This site poses a mixed chemical problem: its loops display hydrophobic side chains close to several carboxylates, so a binder has to cover greasy surface without stranding charges or backbone groups away from water. The target is the anaerobic ribonucleoside-triphosphate reductase-activating protein from Bacillota, or possibly one domain of it.

Target sequence: MASKLKISGVEPESIVDGKGFRYVVFTQGCPHHCPGCHNPQTHDFNGGKWVDIEDLFSEICENPLLNGVTFSGGEPFCQPRPLAELAKRVHEKKLSVTVFTGYLYEDLVNHHDPDVDALLAQTDVLIDGPFILAERDLTLAFRGSRNQRMINMSRTRETGQLVLEEE

The starting 88-residue minibinder: YVSKPFEIKSENRMPLTILKYEPDGSVKVYPLYAAAKHAPLVIDYLLDFFGLSEEEVSFRLPSGRVVSTREYLENVKRGEPEAEMLIY

Predicted starting complex, target first:
Amino acid sequence: MASKLKISGVEPESIVDGKGFRYVVFTQGCPHHCPGCHNPQTHDFNGGKWVDIEDLFSEICENPLLNGVTFSGGEPFCQPRPLAELAKRVHEKKLSVTVFTGYLYEDLVNHHDPDVDALLAQTDVLIDGPFILAERDLTLAFRGSRNQRMINMSRTRETGQLVLEEE
Amino acid sequence: YVSKPFEIKSENRMPLTILKYEPDGSVKVYPLYAAAKHAPLVIDYLLDFFGLSEEEVSFRLPSGRVVSTREYLENVKRGEPEAEMLIY
Repeated sequence: MASKLKISGVEPESIVDGKGFRYVVFTQGCPHHCPGCHNPQTHDFNGGKWVDIEDLFSEICENPLLNGVTFSGGEPFCQPRPLAELAKRVHEKKLSVTVFTGYLYEDLVNHHDPDVDALLAQTDVLIDGPFILAERDLTLAFRGSRNQRMINMSRTRETGQLVLEEE
Repeated sequence: YVSKPFEIKSENRMPLTILKYEPDGSVKVYPLYAAAKHAPLVIDYLLDFFGLSEEEVSFRLPSGRVVSTREYLENVKRGEPEAEMLIY
């Protein structure tokens, strides 16, 4: 059964939200309230619009130039089940999945929530950590502040230890 | 490296159309939705995606003139990004 997802919007073809051309889904709702957040409009859990993940998938399939899909927003791990379902469909098209989160990888794993685990299992690159204004660095690839990490999820799952994405 | 604040972007499509001429005489048109301000990164990605060098593609300007990648990127810097990217 196709799930609904609350989003702020999409960016259909970004070169700056992960490696390659990305279809970006900006989810709606965020509990973190990081000072200086660049997307404060995504914080309100009552904002945004409900969309069918099948409609998102159809748009993704219309663009043959994509390298993958990025989940951003708000906080994607506040809606892990519909995103995991979408990510599985995206992988069927040989596209990669990148996820931004204000949580830490370690905290997500230790939540022991099967829906969170399902989204983590479908994630190729996890960009984790809250935005910290005092550590802001505009020279970073994709990240906003130096505390954030780019985690190679495939290598992390294989080794059982956190492996950072090579630059 | 490209440094990016975490924000939702408006949809500002690059005014570039990709025309791939196939051996059978057909023309495949690729949609391009990427932001115009990132034109050099976009072109680099497209070359890699199609397995091509700069010299293997050309750009047809609105005037009808066909130019190199280098000249096209200079036109983008001058605020003239509209073109058709020709792949043979």

All structures and effects on binding here are a prediction model's presumably reasonable guesses, not measurements. Each mutant is made from the best design so far, the incumbent, and compared with it.

## Mutant 1: position 42

With phenylalanine in place of Val42, the predicted interaction with the target suffers badly. Val42, in the binder's first helix, rests against target Phe21. The mutant has no reliable pose, but I suspect the ring is too bulky for that space. Valine stays.

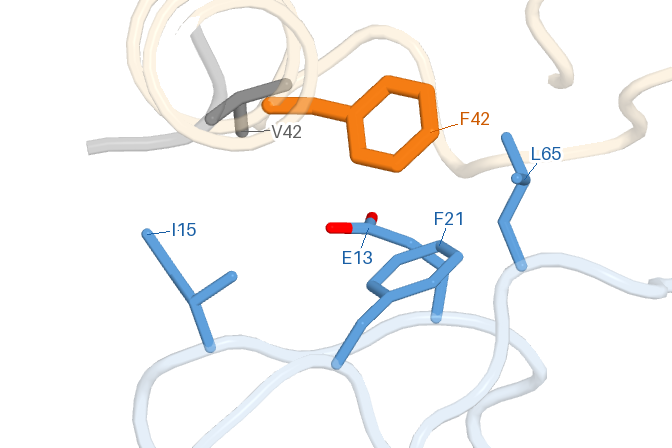
Phenylalanine (orange) in place of Val42 (gray), with target Glu13, Ile15, Phe21 and Leu65 (blue). The close-ups each come from a single predicted structure, whose polar contacts are dashed; the description keeps to bonds found in a majority of the models.

## Mutant 2: positions 4, 6 and 49

My guess from the model is that arginine in place of Lys4, asparagine in place of Phe6 and arginine in place of Phe49 together weaken binding greatly. The first two original residues only graze the target, whereas Phe49 covers target Leu65. Putting a charge against that leucine is a plausible cause, though nothing isolates it and the mutant's pose is uncertain. None is kept.

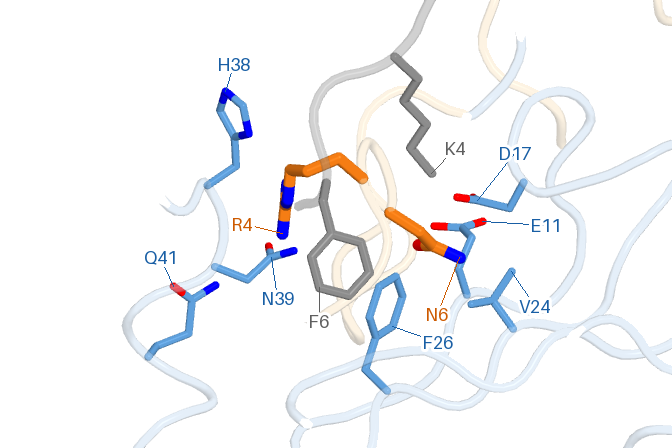
Arginine in place of Lys4 and asparagine in place of Phe6, overlaid on the earlier pose, with target Asp17, Phe26 and Asn39.

## Mutant 3: positions 7, 9 and 11

When the incumbent takes phenylalanine in place of Glu7, threonine in place of Lys9 and aspartate in place of Glu11, predicted binding holds steady. These loop positions start with little or no contact. The new ring meets target Ser8, but the pose shifts, parting binder Pro5 from target His38 and binder Ile8 from target Phe26. Gain and losses may cancel, and the incumbent stands.

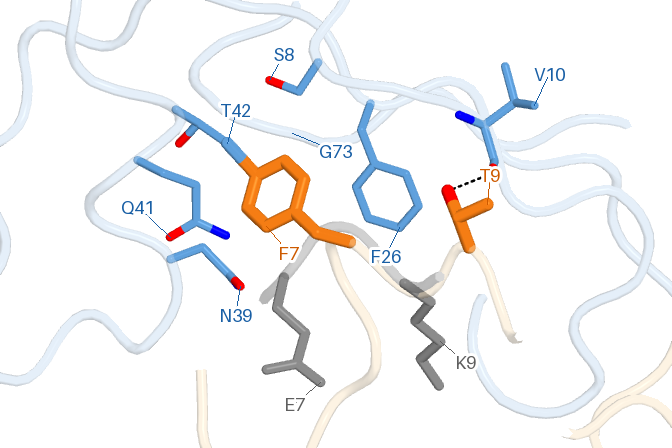
Phenylalanine in place of Glu7 and threonine in place of Lys9, with the old binder overlaid on the new pose, near target Ser8, Val10 and Phe26.

## Mutant 4: positions 10, 33 and 45

For asparagine in place of Ser10, leucine in place of Tyr33 and isoleucine in place of Tyr45, modelled binding deteriorates sharply. Ser10 hardly participates, but Tyr33 contacts target Pro12, Glu13 and Asn63. Tyr45 spans target Ile15, Gly20 and Phe21 and hydrogen-bonds to the backbone of target Leu65 and Asn67. Isoleucine lacks that reach and the hydroxyl, which may help explain why no convincing complex emerges. All three are dropped.

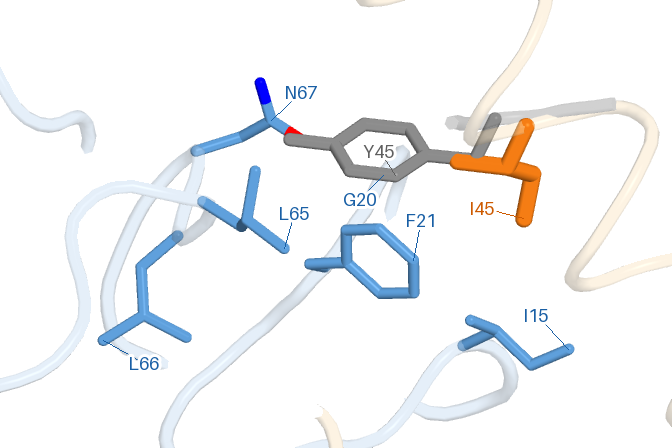
Isoleucine in place of Tyr45, with target Ile15, Phe21, Leu65 and Asn67.

## Mutant 5: position 32

With glutamate in place of Leu32, computed binding strength seems far lower than the incumbent's. This leucine, on the binder's second strand, lies against target Phe21. The mutant cannot be placed reliably, probably because a carboxylate there would shed water without compensation. Leucine stays.

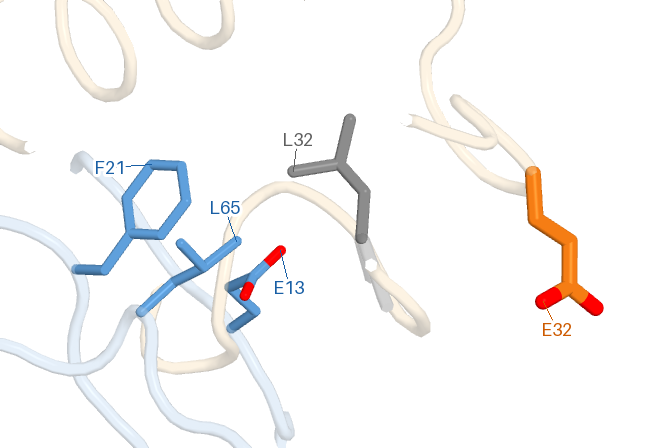
Glutamate in place of Leu32, overlaid on the earlier pose, with target Glu13, Phe21 and Leu65.

## Mutant 6: position 5

On this prediction, tyrosine in place of Pro5 would make binding stronger. The proline, in the binder's N-terminal loop, touches target His38; the tyrosine meets target Val16 in a shifted pose. A larger surface and a freer backbone may both help the loop settle. This mutant becomes the incumbent.

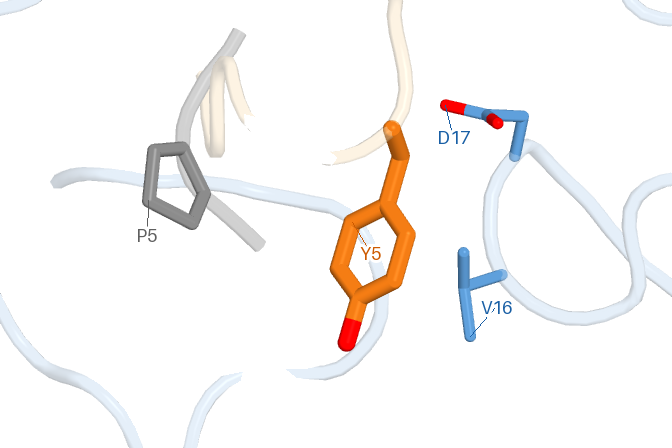
Tyrosine in place of Pro5, with the old binder overlaid on the new pose, near target Val16 and Asp17.

## Mutant 7: position 6

With proline in place of Phe6, the predicted interaction is essentially unaffected. Ring contact with target Phe26 gives way to contact with target Gly9 and a main-chain hydrogen bond to target Val10. Binder Tyr5 also gains target Ile7 and Val10, and binder Glu7 gains target Pro12. The trade is apparently even, and it is not adopted.

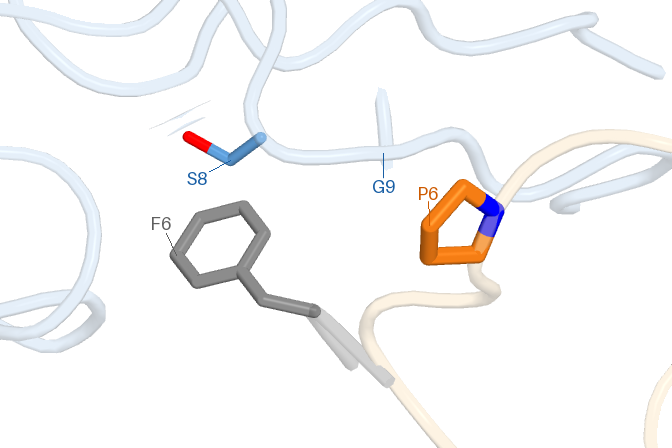
Proline in place of Phe6, with the old binder overlaid on the new pose, near target Ser8 and Gly9.

## Mutant 8: positions 33, 34 and 49

I expect that valine in place of Tyr33, glutamate in place of Ala34 and valine in place of Phe49 weaken binding severely. The binder backbone at 33 and 34 hydrogen-bonds to target Glu13, so a new acid could be repelled, while a valine at 49 would cover less of target Leu65. No trustworthy pose results, and I cannot apportion the blame. The incumbent stands.

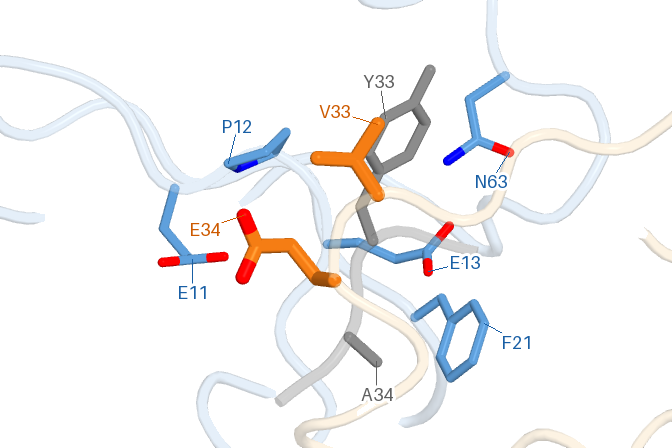
Valine in place of Tyr33 and glutamate in place of Ala34, overlaid on the earlier pose, with target Glu13, Phe21 and Asn63.

## Mutant 9: position 7

When glycine is introduced in place of Glu7, predicted binding improves. The glutamate merely brushes target Glu11, and the glycine target Val10. Elsewhere, binder Tyr1 gains target Glu13 and Asn63, while binder Leu46 leaves target Phe21. Added flexibility, or one less negative charge near an acidic surface, may let the loop reseat. Gly7 joins Tyr5 in the incumbent.

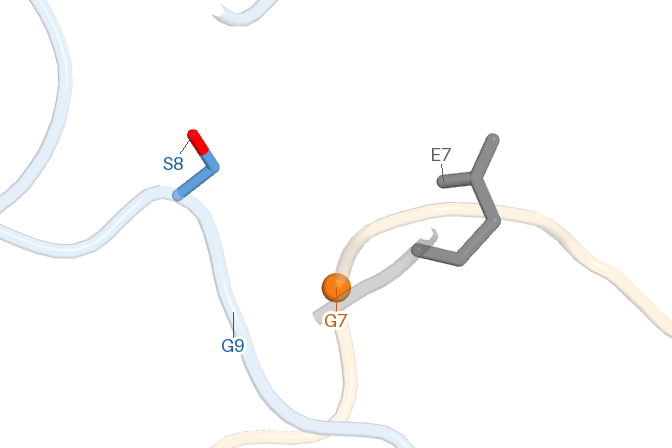
Glycine in place of Glu7, with the old binder overlaid on the new pose, near target Ser8 and Gly9.

## Mutant 10: positions 1, 5 and 38

For glycine in place of Tyr1, leucine in place of Tyr5 and tyrosine in place of binder His38, computed binding deteriorates greatly. By now Tyr5 nestles among target Ile7, Val10, Val51 and Leu56 and hydrogen-bonds to target Asp55. In the shifted pose, leucine sits at target Lys49 instead, and position 1 almost disengages. Position 38 keeps target Ile15 and Val16, so I suspect the N-terminal mutations. None is kept.

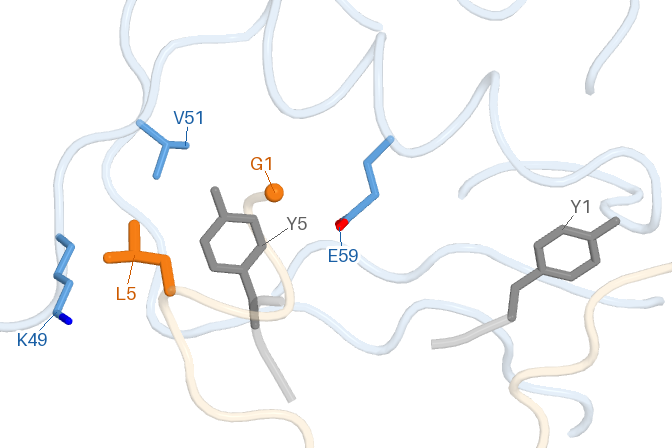
Leucine in place of Tyr5 and glycine in place of Tyr1, with the old binder overlaid on the new pose, near target Lys49, Val51 and Glu59.

## Mutant 11: positions 1, 4 and 6

With glycine in place of Tyr1, isoleucine in place of Lys4 and leucine in place of Phe6, predicted binding seems far weaker than the incumbent's. Tyr1 lies across target Glu13, Glu62, Asn63 and Pro64, the Lys4 backbone bonds to target Glu59, and Phe6 touches target Pro12. Altering all three may unseat the loop, though the mutant's pose is too uncertain to say. The incumbent remains.

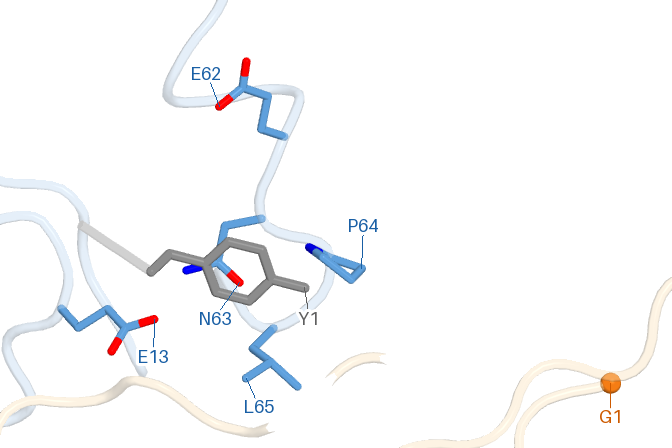
Glycine in place of Tyr1, overlaid on the earlier pose, with target Glu13, Glu62, Asn63 and Pro64.

## Mutant 12: position 46

On this prediction, phenylalanine in place of Leu46 would make binding much weaker. The helical leucine touches target Leu65, and the mutant finds no dependable pose. Both side chains are hydrophobic, so size or shape is the likely problem. Leucine stays.

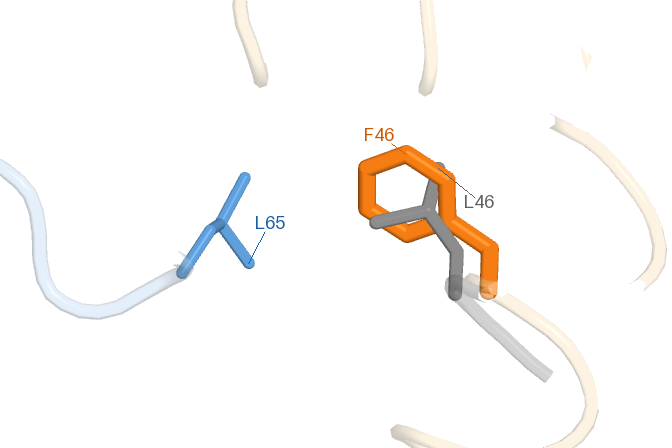
Phenylalanine in place of Leu46, with target Leu65.

## Mutant 13: position 3

With asparagine in place of Ser3, the modelled interaction suffers heavily. Serine sits against target Pro12 and hydrogen-bonds to target Glu59; asparagine touches target Val10 instead. Binder Tyr1 loses target Glu13 and Glu62, although binder Leu46 regains target Phe21. The small hydroxyl probably holds the terminus in register, and serine is retained.

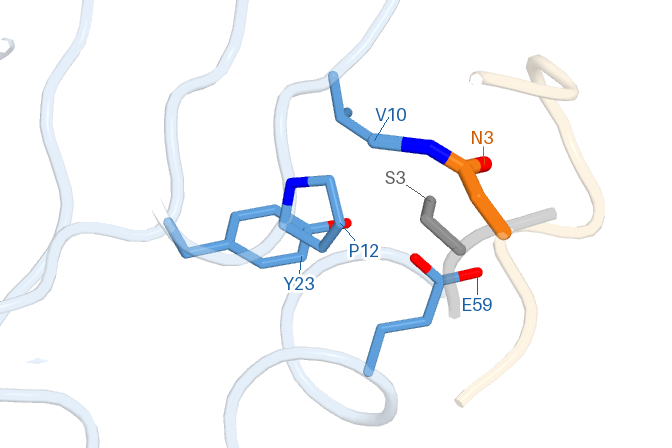
Asparagine in place of Ser3, with target Val10, Pro12, Tyr23 and Glu59.

## Mutant 14: position 4

My guess from the prediction is that isoleucine in place of Lys4 weakens binding greatly. Lysine bonds to target Glu59 through its backbone, so that contact alone does not explain why the mutant lacks a credible pose. Lost positive charge or awkward beta-branching could be responsible. Lysine stays.

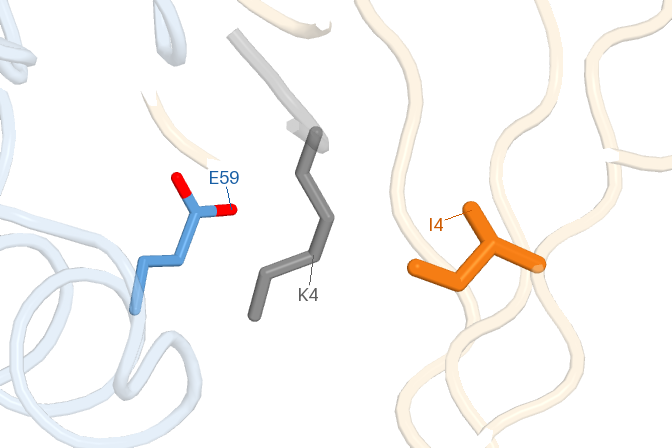
Isoleucine in place of Lys4, overlaid on the earlier pose, with target Glu59.

## Mutant 15: positions 6, 7 and 34

When the incumbent takes proline in place of Phe6, lysine in place of Gly7 and proline in place of Ala34, predicted binding improves. Lys7 takes over target Pro12 from Phe6, and main-chain pairing with target Val10 passes from binder Tyr5 to binder Pro6 and Ile8. Pro34 keeps target Phe21 but loses alanine's backbone bond to target Glu13, while binder Leu32 gains target Leu65. Better backbone pairing may be the reason, but Pro6 alone is neutral in an earlier background, and no single mutation can take the credit. All three carry forward.

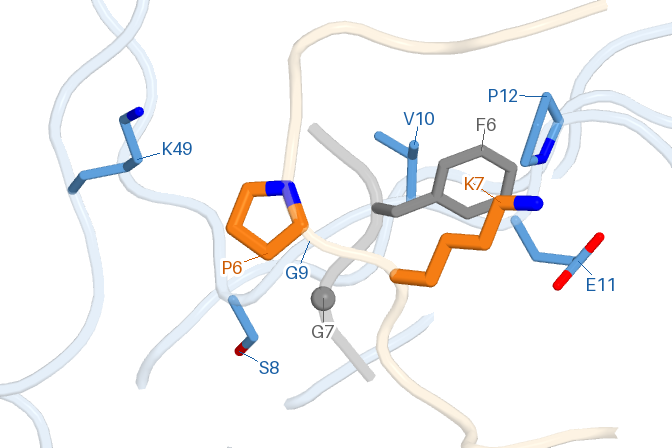
Proline in place of Phe6 and lysine in place of Gly7, with target Gly9, Val10, Glu11 and Pro12.

## Mutant 16: position 1

For glycine in place of Tyr1 alone, computed binding deteriorates relative to the incumbent. The backbone hydrogen bond to target Glu13 survives, but packing against target Glu13, Glu62 and Asn63 disappears, suggesting that the ring itself contributes. Tyrosine stays.

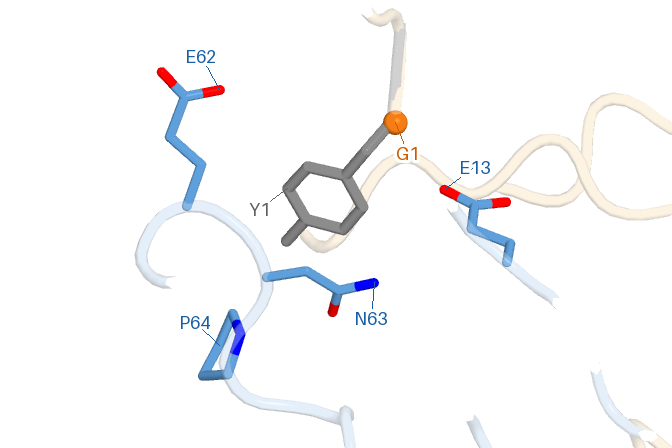
Glycine in place of Tyr1, with target Glu13, Glu62, Asn63 and Pro64.

## Mutant 17: position 50

With tyrosine in place of Phe50, predicted binding strength seems far below the incumbent's. Phe50 leans from the helix onto target Leu65. The mutant has no secure pose, perhaps because the added hydroxyl is crowded or buried without a partner. Phenylalanine stays.

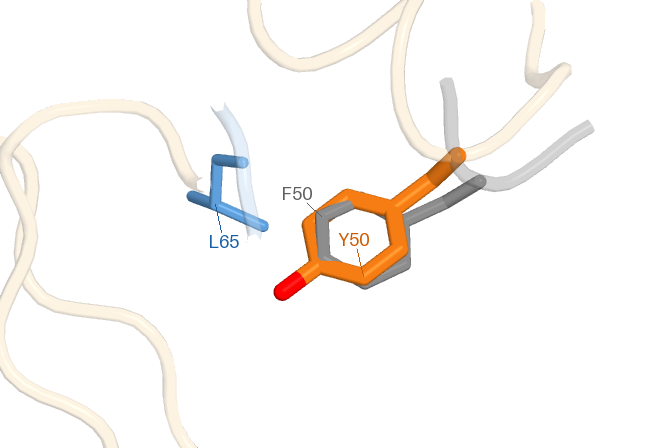
Tyrosine in place of Phe50, overlaid on the earlier pose, with target Leu65.

## What the target wants

The best design is mutant 15, carrying Tyr5, Pro6, Lys7 and Pro34. It is predicted to bind far better than the start, with a confidently modelled interface.

Its sequence: YVSKYPKIKSENRMPLTILKYEPDGSVKVYPLYPAAKHAPLVIDYLLDFFGLSEEEVSFRLPSGRVVSTREYLENVKRGEPEAEMLIY

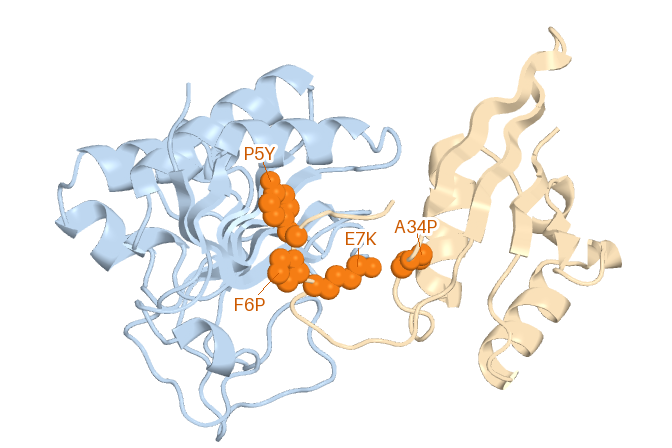
The final complex, with the target pale blue, the binder pale orange and side chains that differ from the start as orange spheres.

The predictions favor a closely fitted hydrophobic face over target Ile15, Phe21 and Leu65. On the binder, that means aliphatic Leu32 and Val42, with Leu46 alongside, and unadorned phenyl rings at 49 and 50. Binder Tyr45 adds hydrogen bonds to the target backbone, and the Tyr33 backbone holds target Glu13, although positions 33, 45 and 49 are tested only in combinations.

In the binder's N-terminal loop, they favor tyrosines at 1 and 5 for broad packing, a small hydroxyl at 3 and lysine at 4 beside target Glu59, and a backbone at 6 and 8 that pairs with target Val10. They disfavor bulk or branching at 3 and 4, respectively, and removal of the ring at 1. On the hydrophobic face, they argue against a charge at 32, rings at 42 or 46, and even one extra hydroxyl at 50.